The target is a DUF385 domain-containing protein from Solirubrobacter: MLMRRVVNPVMDRLLRSRFHALAGRHTVLLEVRGRRSGRVFRVPVTALPGERAGELIVRSRPGRTWWRNLRGGAPVGVWIGGSRRTGVGTVRGDDQDPCVSLRFE

The starting nanobody, numbered sequentially along its chain: EVQLQASGGGLVQAGGSLRLSCAASGSNFLVNAMAWYRQSPGKERELVAKSKDGTTTYADSVKGRFTISNDAAKNTVDLQMNSLKPEDTAVYYCNADILVYRRGRGRDDNVWGQGTQVTVSS

Predicted structure:
Amino acid sequence: MLMRRVVNPVMDRLLRSRFHALAGRHTVLLEVRGRRSGRVFRVPVTALPGERAGELIVRSRPGRTWWRNLRGGAPVGVWIGGSRRTGVGTVRGDDQDPCVSLRFE
Amino acid sequence: EVQLQASGGGLVQAGGSLRLSCAASGSNFLVNAMAWYRQSPGKERELVAKSKDGTTTYADSVKGRFTISNDAAKNTVDLQMNSLKPEDTAVYYCNADILVYRRGRGRDDNVWGQGTQVTVSS
Repeated sequence: MLMRRVVNPVMDRLLRSRFHALAGRHTVLLEVRGRRSGRVFRVPVTALPGERAGELIVRSRPGRTWWRNLRGGAPVGVWIGGSRRTGVGTVRGDDQDPCVSLRFE
Repeated sequence: EVQLQASGGGLVQAGGSLRLSCAASGSNFLVNAMAWYRQSPGKERELVAKSKDGTTTYADSVKGRFTISNDAAKNTVDLQMNSLKPEDTAVYYCNADILVYRRGRGRDDNVWGQGTQVTVSS
């Protein structure tokens, strides 16, 4: 894998800009607050429409741990289409195949 | 439960500079916007500067002299105040719009910090 596990500064700026489409059709920048550190960090994820309106579904790649901060539910930020939205992220599935539901109502 | 802590006020001569800082702390929240307000004796509290999603807004009286900046990772917002005038003397308050996760739901809320006195002498 040529890409690091954390977002590089160029990808961060691209996904937050009007040029976000250059990063890929379903790639969004997810903002998560670390439960221990309290710091907010950003991670690029592929987000697909869920079953309900206003829901996005994200599957974590193997070995990633960012989703653990969303156990029991947490606020998340998402940059979609160059605009930032906030909503609630919850974990579904098990620890071996974590799936995160993002809701923005 | 979410608290804002402001710091950096004090006494300064006209023409001088001060930097105010405000930090949000608490559990299971995310900041949507942060702002600085001020209130002089006998006047209503007024917006000085606001930062939301990379967009900044300033009161006309401070444009070009004050700069708001935020560090989203640390949940902090700073106000750099340059070319200070006696008219800038006020109590400065930090304010944040937040999303809090409570009782299985996200809830929008608005939080104020304690004021910090800024005094600009001639």

All structures and binding effects here are predicted, not measured.

The first design is G26S+D53N. The binder's G26, in CDR1, hydrogen-bonds through its backbone to target R33, while D53, in CDR2, forms a salt bridge with target R84. Is this a gain or a loss for binding? A large predicted loss, with no reliable binding mode. Serine may restrict a backbone that needs glycine's freedom, and asparagine gives up the charge pairing, but this design cannot separate the two.

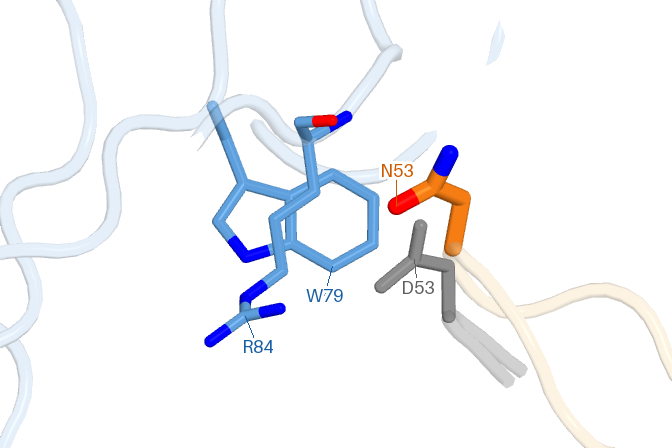
D53N near target W79 and R84, with the old side chain gray, the new one orange and target residues blue. In every panel, a dashed line is a polar contact in that particular model; the text follows the consensus of the predictions, so the two can differ.

In N28R+Y101A, binder N28 hydrogen-bonds to target G73's backbone and touches A74, while CDR3's Y101 covers target G72 to P75 and V88. Should we expect weaker binding than the incumbent, our best design so far? Yes, weaker binding is anticipated. Arginine bonds to the backbones of target R71 and G73, but alanine reaches only A74 and P75, so lost coverage may outweigh the added bond.

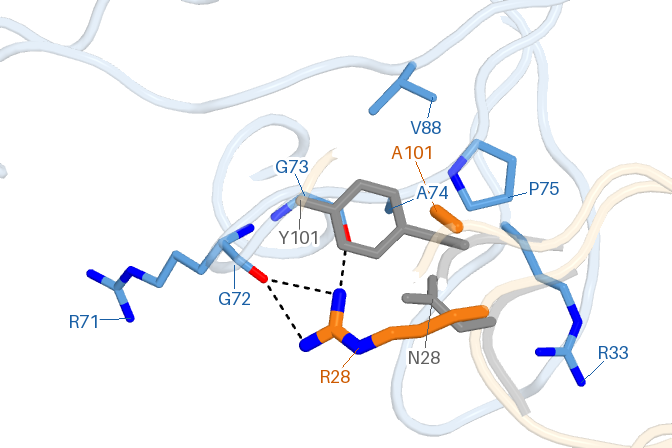
N28R+Y101A beside target R71 to P75 and V88.

How would you rate T57I+G106P? Binder T57, in CDR2, has no lasting target contact, and G106, in CDR3, grazes target V88. Harmful, most likely. The nanobody docks differently, with proline against target L48, I57, R59 and C99 and isoleucine still uninvolved. Proline's rigidity may reshape CDR3.

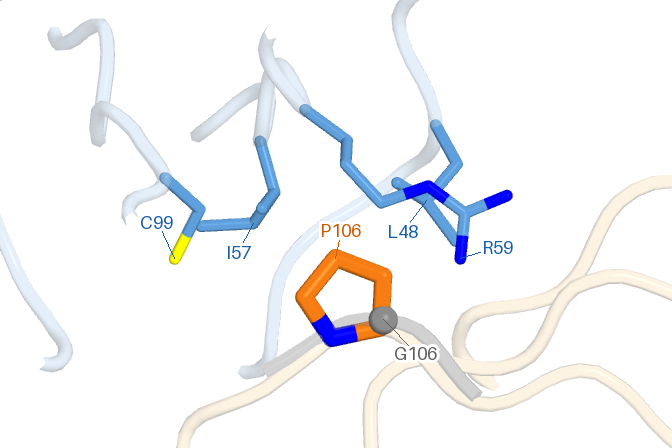
G106P near target L48, I57, R59 and C99, with the old binder overlaid on the new pose.

S27I+L30V alters two CDR1 residues: S27 brushes target R33, and L30 rests on target V40 and V76. Is this a stronger binder or a weaker one? Much weaker, by prediction, with no dependable placement. Valine may be too short for that hydrophobic patch, and both replacements branch near the backbone, which could strain the loop.

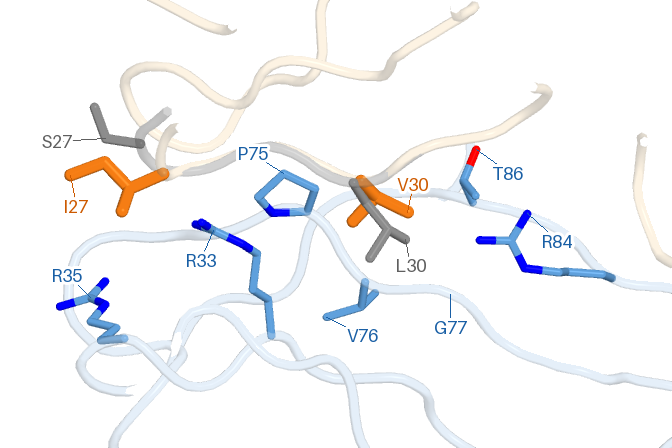
S27I+L30V on the incumbent's pose, near target R33, P75 and V76.

S27K+D53N changes the serine beside target R33 and the aspartate paired with target R84. Would ordering it get you a better binder? No, a roughly equivalent one is expected. Lysine only skims R33, asparagine keeps a hydrogen bond and contact with R84, and binder Y101 slips off target G72. The salt bridge seems dispensable, which casts suspicion on G26S in the first design.

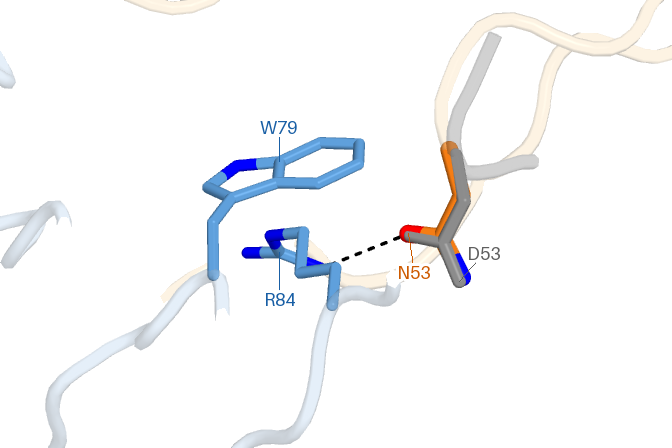
D53N beside target W79 and R84.

G26R+G106H replaces the glycine bonded to target R33 and the one grazing target V88. True or false: affinity rises? False; predicted affinity falls sharply, and no convincing complex forms. Either loop may need glycine's flexibility or small size.

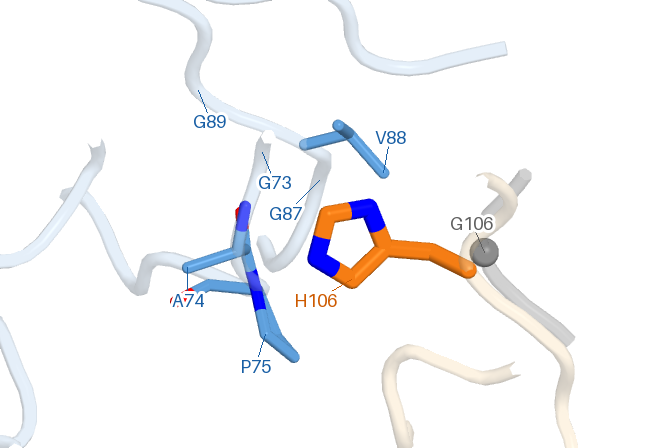
G106H on the incumbent's pose, near target G87, V88 and G89.

N28R+V31I changes the asparagine bonded to target G73 and the CDR1 valine whose backbone bonds to target R84. Gain or loss, in your view? Seemingly a heavy loss, leaving the binder's position uncertain. N28R still allowed docking earlier, so V31I is the likelier cause, perhaps by crowding that backbone bond.

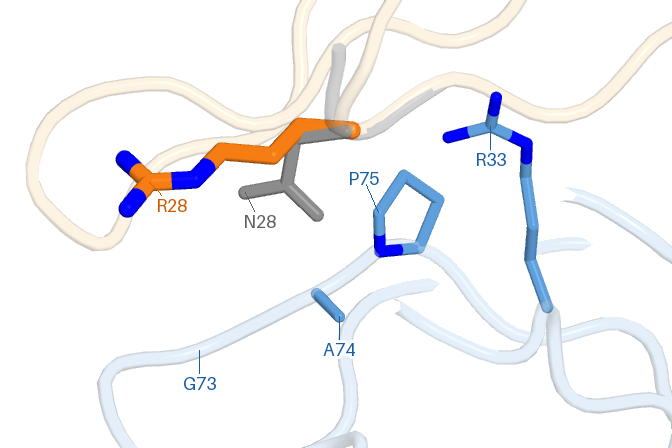
N28R on the incumbent's pose, near target R33, G73, A74 and P75.

N28Y+Y101W enlarges two binder residues that meet target G73 and A74. Would you anticipate poorer binding? Yes, far poorer binding is anticipated, without a trustworthy pose. Two larger rings may not fit around the same small loop.

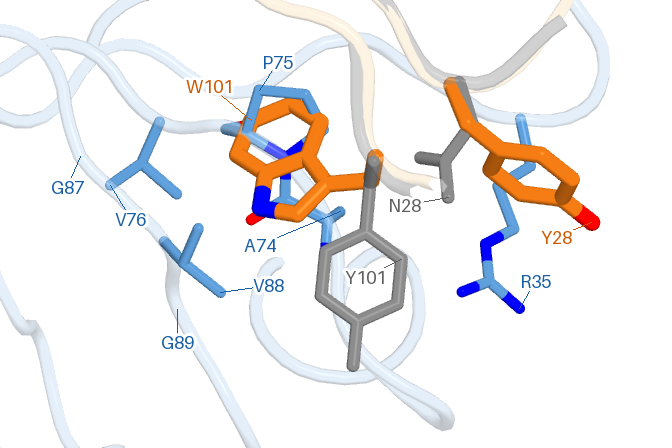
N28Y+Y101W on the incumbent's pose, near target A74, P75 and V88.

How does L30Y+V31F rate, given that binder L30 lies against target V40 and V76 and binder V31 bonds to R84? Very harmful, most likely: no clear docking emerges. Adjacent aromatic rings could push CDR1 away from the target's strands.

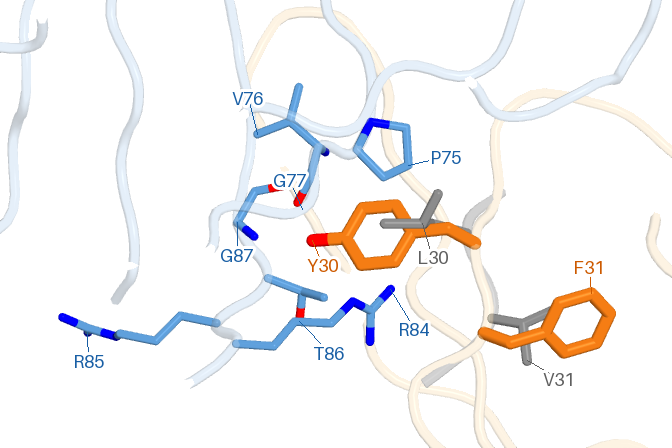
L30Y+V31F on the incumbent's pose, near target V76, R84 and T86.

N28G+Y101L trims the asparagine bonded to target G73 and the tyrosine spanning G72 to P75 and V88. Stronger or weaker? Far weaker in the prediction, which finds no settled arrangement. Neither new side chain can hydrogen-bond, and glycine may loosen CDR1.

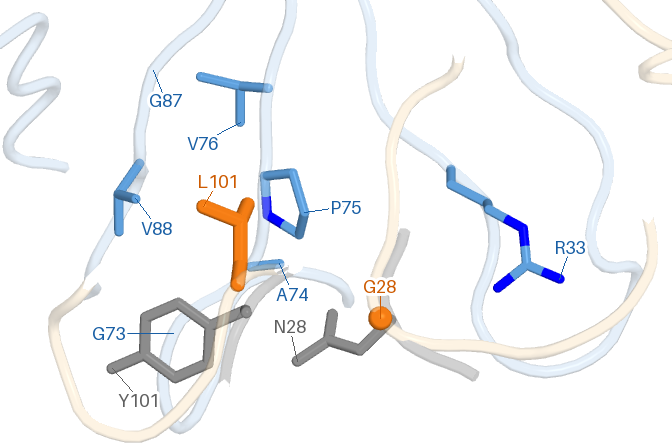
N28G+Y101L on the incumbent's pose, near target G73, P75 and V88.

L30M+Y101Q swaps the leucine on target V40 and V76 and the tyrosine over the G72 to P75 stretch. Would ordering this give you a better binder? Yes, a better one is predicted, and it becomes the incumbent. Methionine adds contacts with target P75 and T86, while glutamine bonds to G73's backbone and still lies against A74, P75 and V88. Binder N28 lets go of G73 and A74, and binder F29 and N75 replace G26 in bonding to target R33. Flexible, unbranched side chains may follow this surface better, though neither mutation can claim the credit alone.

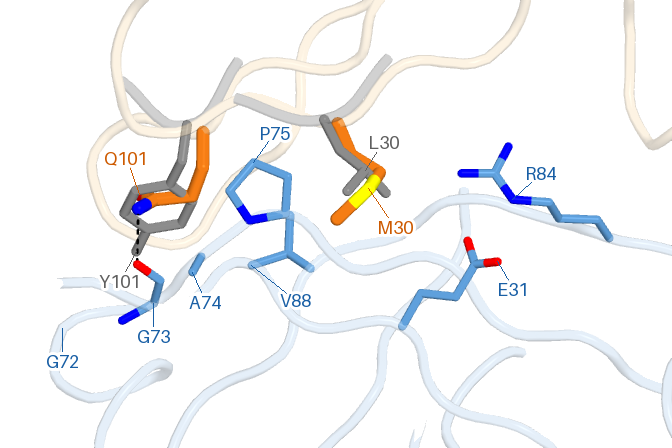
L30M+Y101Q among target E31, G72 to P75, R84 and V88.

In N28F+F29L, binder N28 now only skirts target G73 to P75, while F29 leans on target R33 and bonds to it through its backbone. True or false: this boosts affinity? False; computed affinity drops steeply. The binder relocates, with F28 against target G50 and E51, backbone-bonded to G50, and L29 just reaching P49 and G50. Losing the ring that stacks against arginine, or adding bulk next door, may undo the original fit.

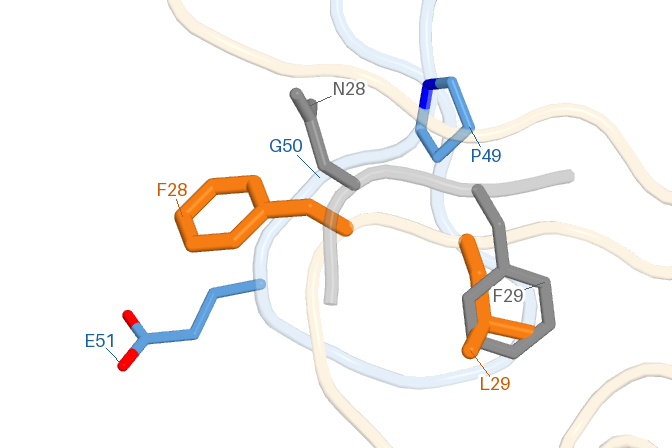
N28F+F29L near target P49, G50 and E51, with the old binder overlaid on the new pose.

S27Y+D108N changes a CDR1 and a CDR3 residue, neither in sustained contact with the target. Would you call it a gain or a loss? Seemingly a gain, and both mutations join the incumbent. N108 hydrogen-bonds to target E105, plausibly because the amide escapes the repulsion between two acids, while Y27 only brushes R33. Binder Q101 adds a bond to target G72's backbone, and G26 takes back the R33 bond from F29 and N75. Either mutation could contribute.

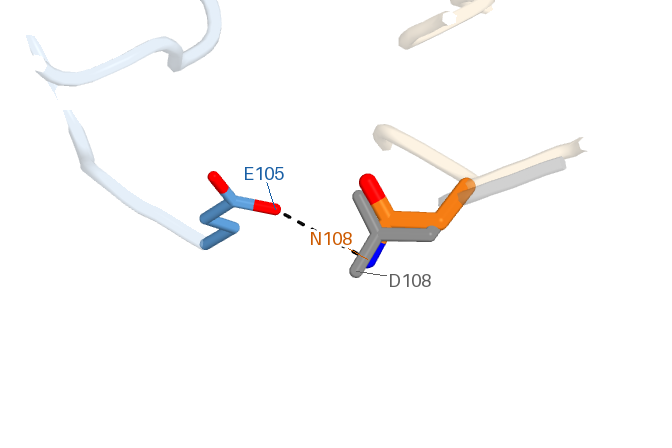
D108N beside target E105.

M30Y+Q101F replaces the methionine on target V40, P75 and V76 and the glutamine bonded to G72 and G73. Should we anticipate weaker binding? Yes, that is the prediction. Tyrosine bonds to target E31 and R84 and spreads over P75 to G77 and T86, but leaves V40. Phenylalanine covers glutamine's patch without its hydrogen bonds. Binder N28 regains G73 and A74, and N32 bonds to R84, yet these additions apparently cannot repay the losses. Since Y30 can dock, V31F looks the likelier problem in L30Y+V31F.

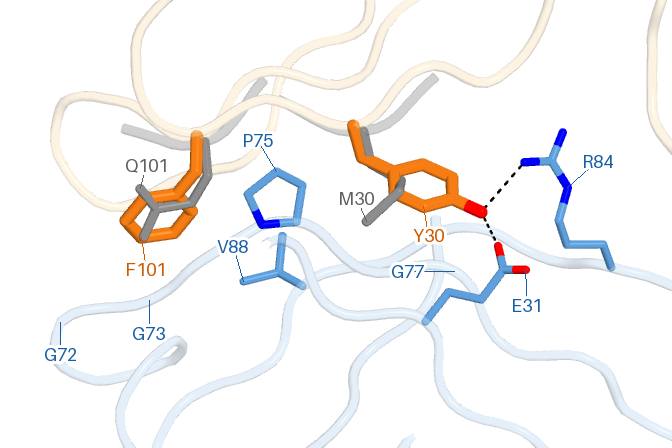
M30Y+Q101F among target E31, G72, G73, P75, R84 and V88.

How would you rate V31I+N32F, where binder V31 bonds to target R84 and N32 touches target T86? Severely harmful, most likely, with no credible binding geometry. Every design enlarging position 31 has now fared this way, suggesting a tight fit, though F32 could also clash.

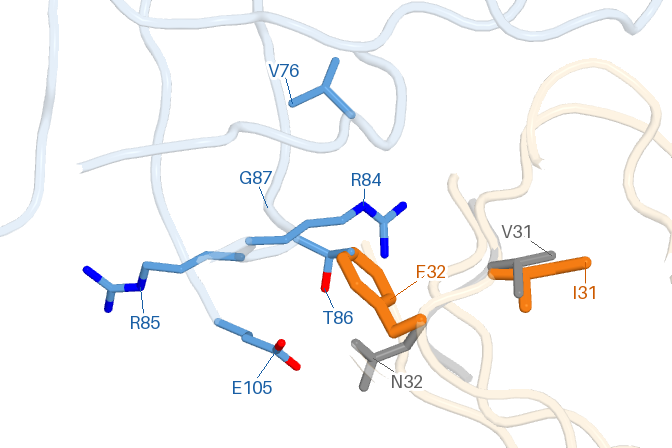
V31I+N32F on the incumbent's pose, near target R84 to G87.

Y27H+Q101E changes the tyrosine grazing target R33 and the glutamine bonded to target G72 and G73. Stronger or weaker? Neither; predicted binding is about equal, and the incumbent stays. Histidine also skims R33. Glutamate loses both hydrogen bonds but keeps contact with G73 to P75 and V88, suggesting that shape matters here and those bonds are not essential.

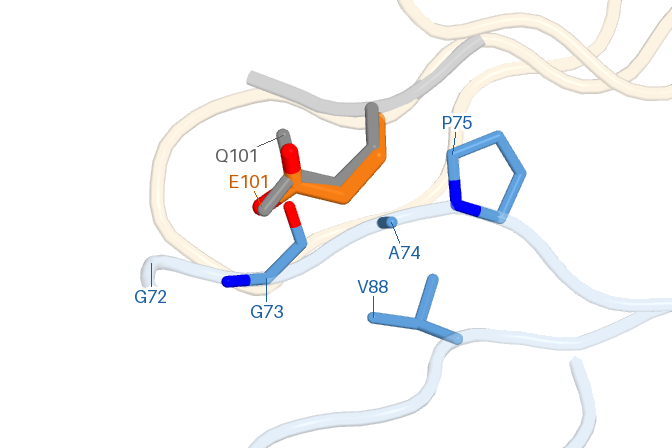
Q101E beside target G72 to P75 and V88.

N28W+Q101W replaces the asparagine lightly touching target R33 and G73 to P75, and the glutamine bonded to G72 and G73. Would ordering it give you a better binder? No, a much worse one is expected, with no well-defined complex. As with N28Y+Y101W, two large rings probably crowd the same loop.

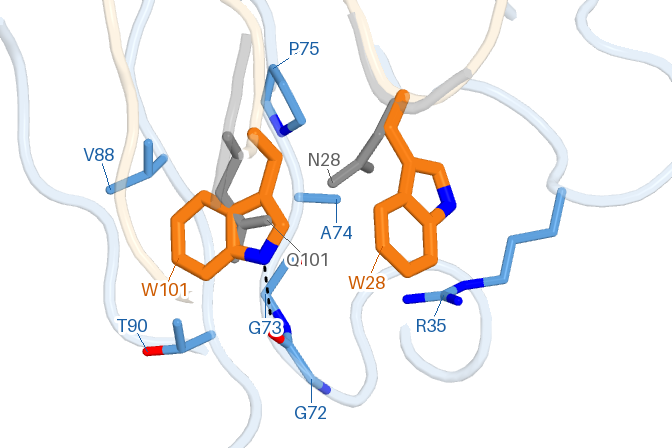
N28W+Q101W near target G72 to P75 and V88.

The best design overall carries S27Y+L30M+Y101Q+D108N. It is predicted to bind far better than the start, with moderate confidence in its interface.

Its sequence is: EVQLQASGGGLVQAGGSLRLSCAASGYNFMVNAMAWYRQSPGKERELVAKSKDGTTTYADSVKGRFTISNDAAKNTVDLQMNSLKPEDTAVYYCNADILVQRRGRGRNDNVWGQGTQVTVSS

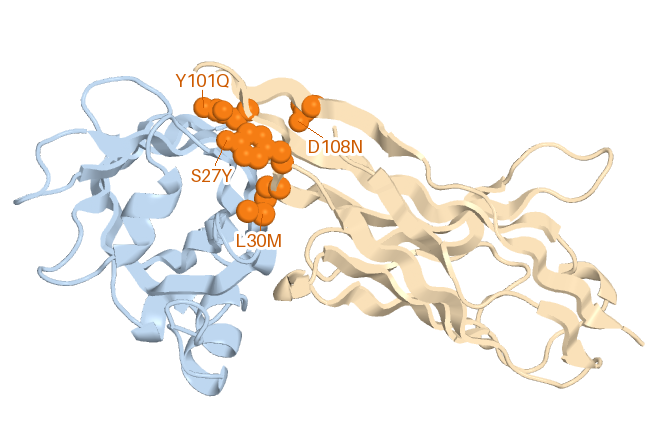
The whole final complex, with the target pale blue, the binder pale orange and side chains that differ from the start as orange spheres.

The predictions favor a binder that holds the target's strands through backbone bonds: binder G26 to target R33, V31 to R84, and framework A73 to V40. Around these, they favor phenylalanine at binder position 29 against target R33, flexible methionine at 30 on V40, P75 and V76, and retention of N32 and L99 against T86. Position 101 suits a medium-length polar side chain, glutamine or glutamate, along target G73 to P75 and V88. A neutral amide at 108 suits target E105. Position 53 appears to accept aspartate or asparagine opposite R84, and position 27 tolerates several polar residues.

The predictions discourage replacing binder glycines 26 and 106, enlarging V31, shortening residue 30, putting aromatic rings at 28, and using alanine, leucine or tryptophan at 101. Because mutations always came in pairs, these preferences for individual positions remain inferences.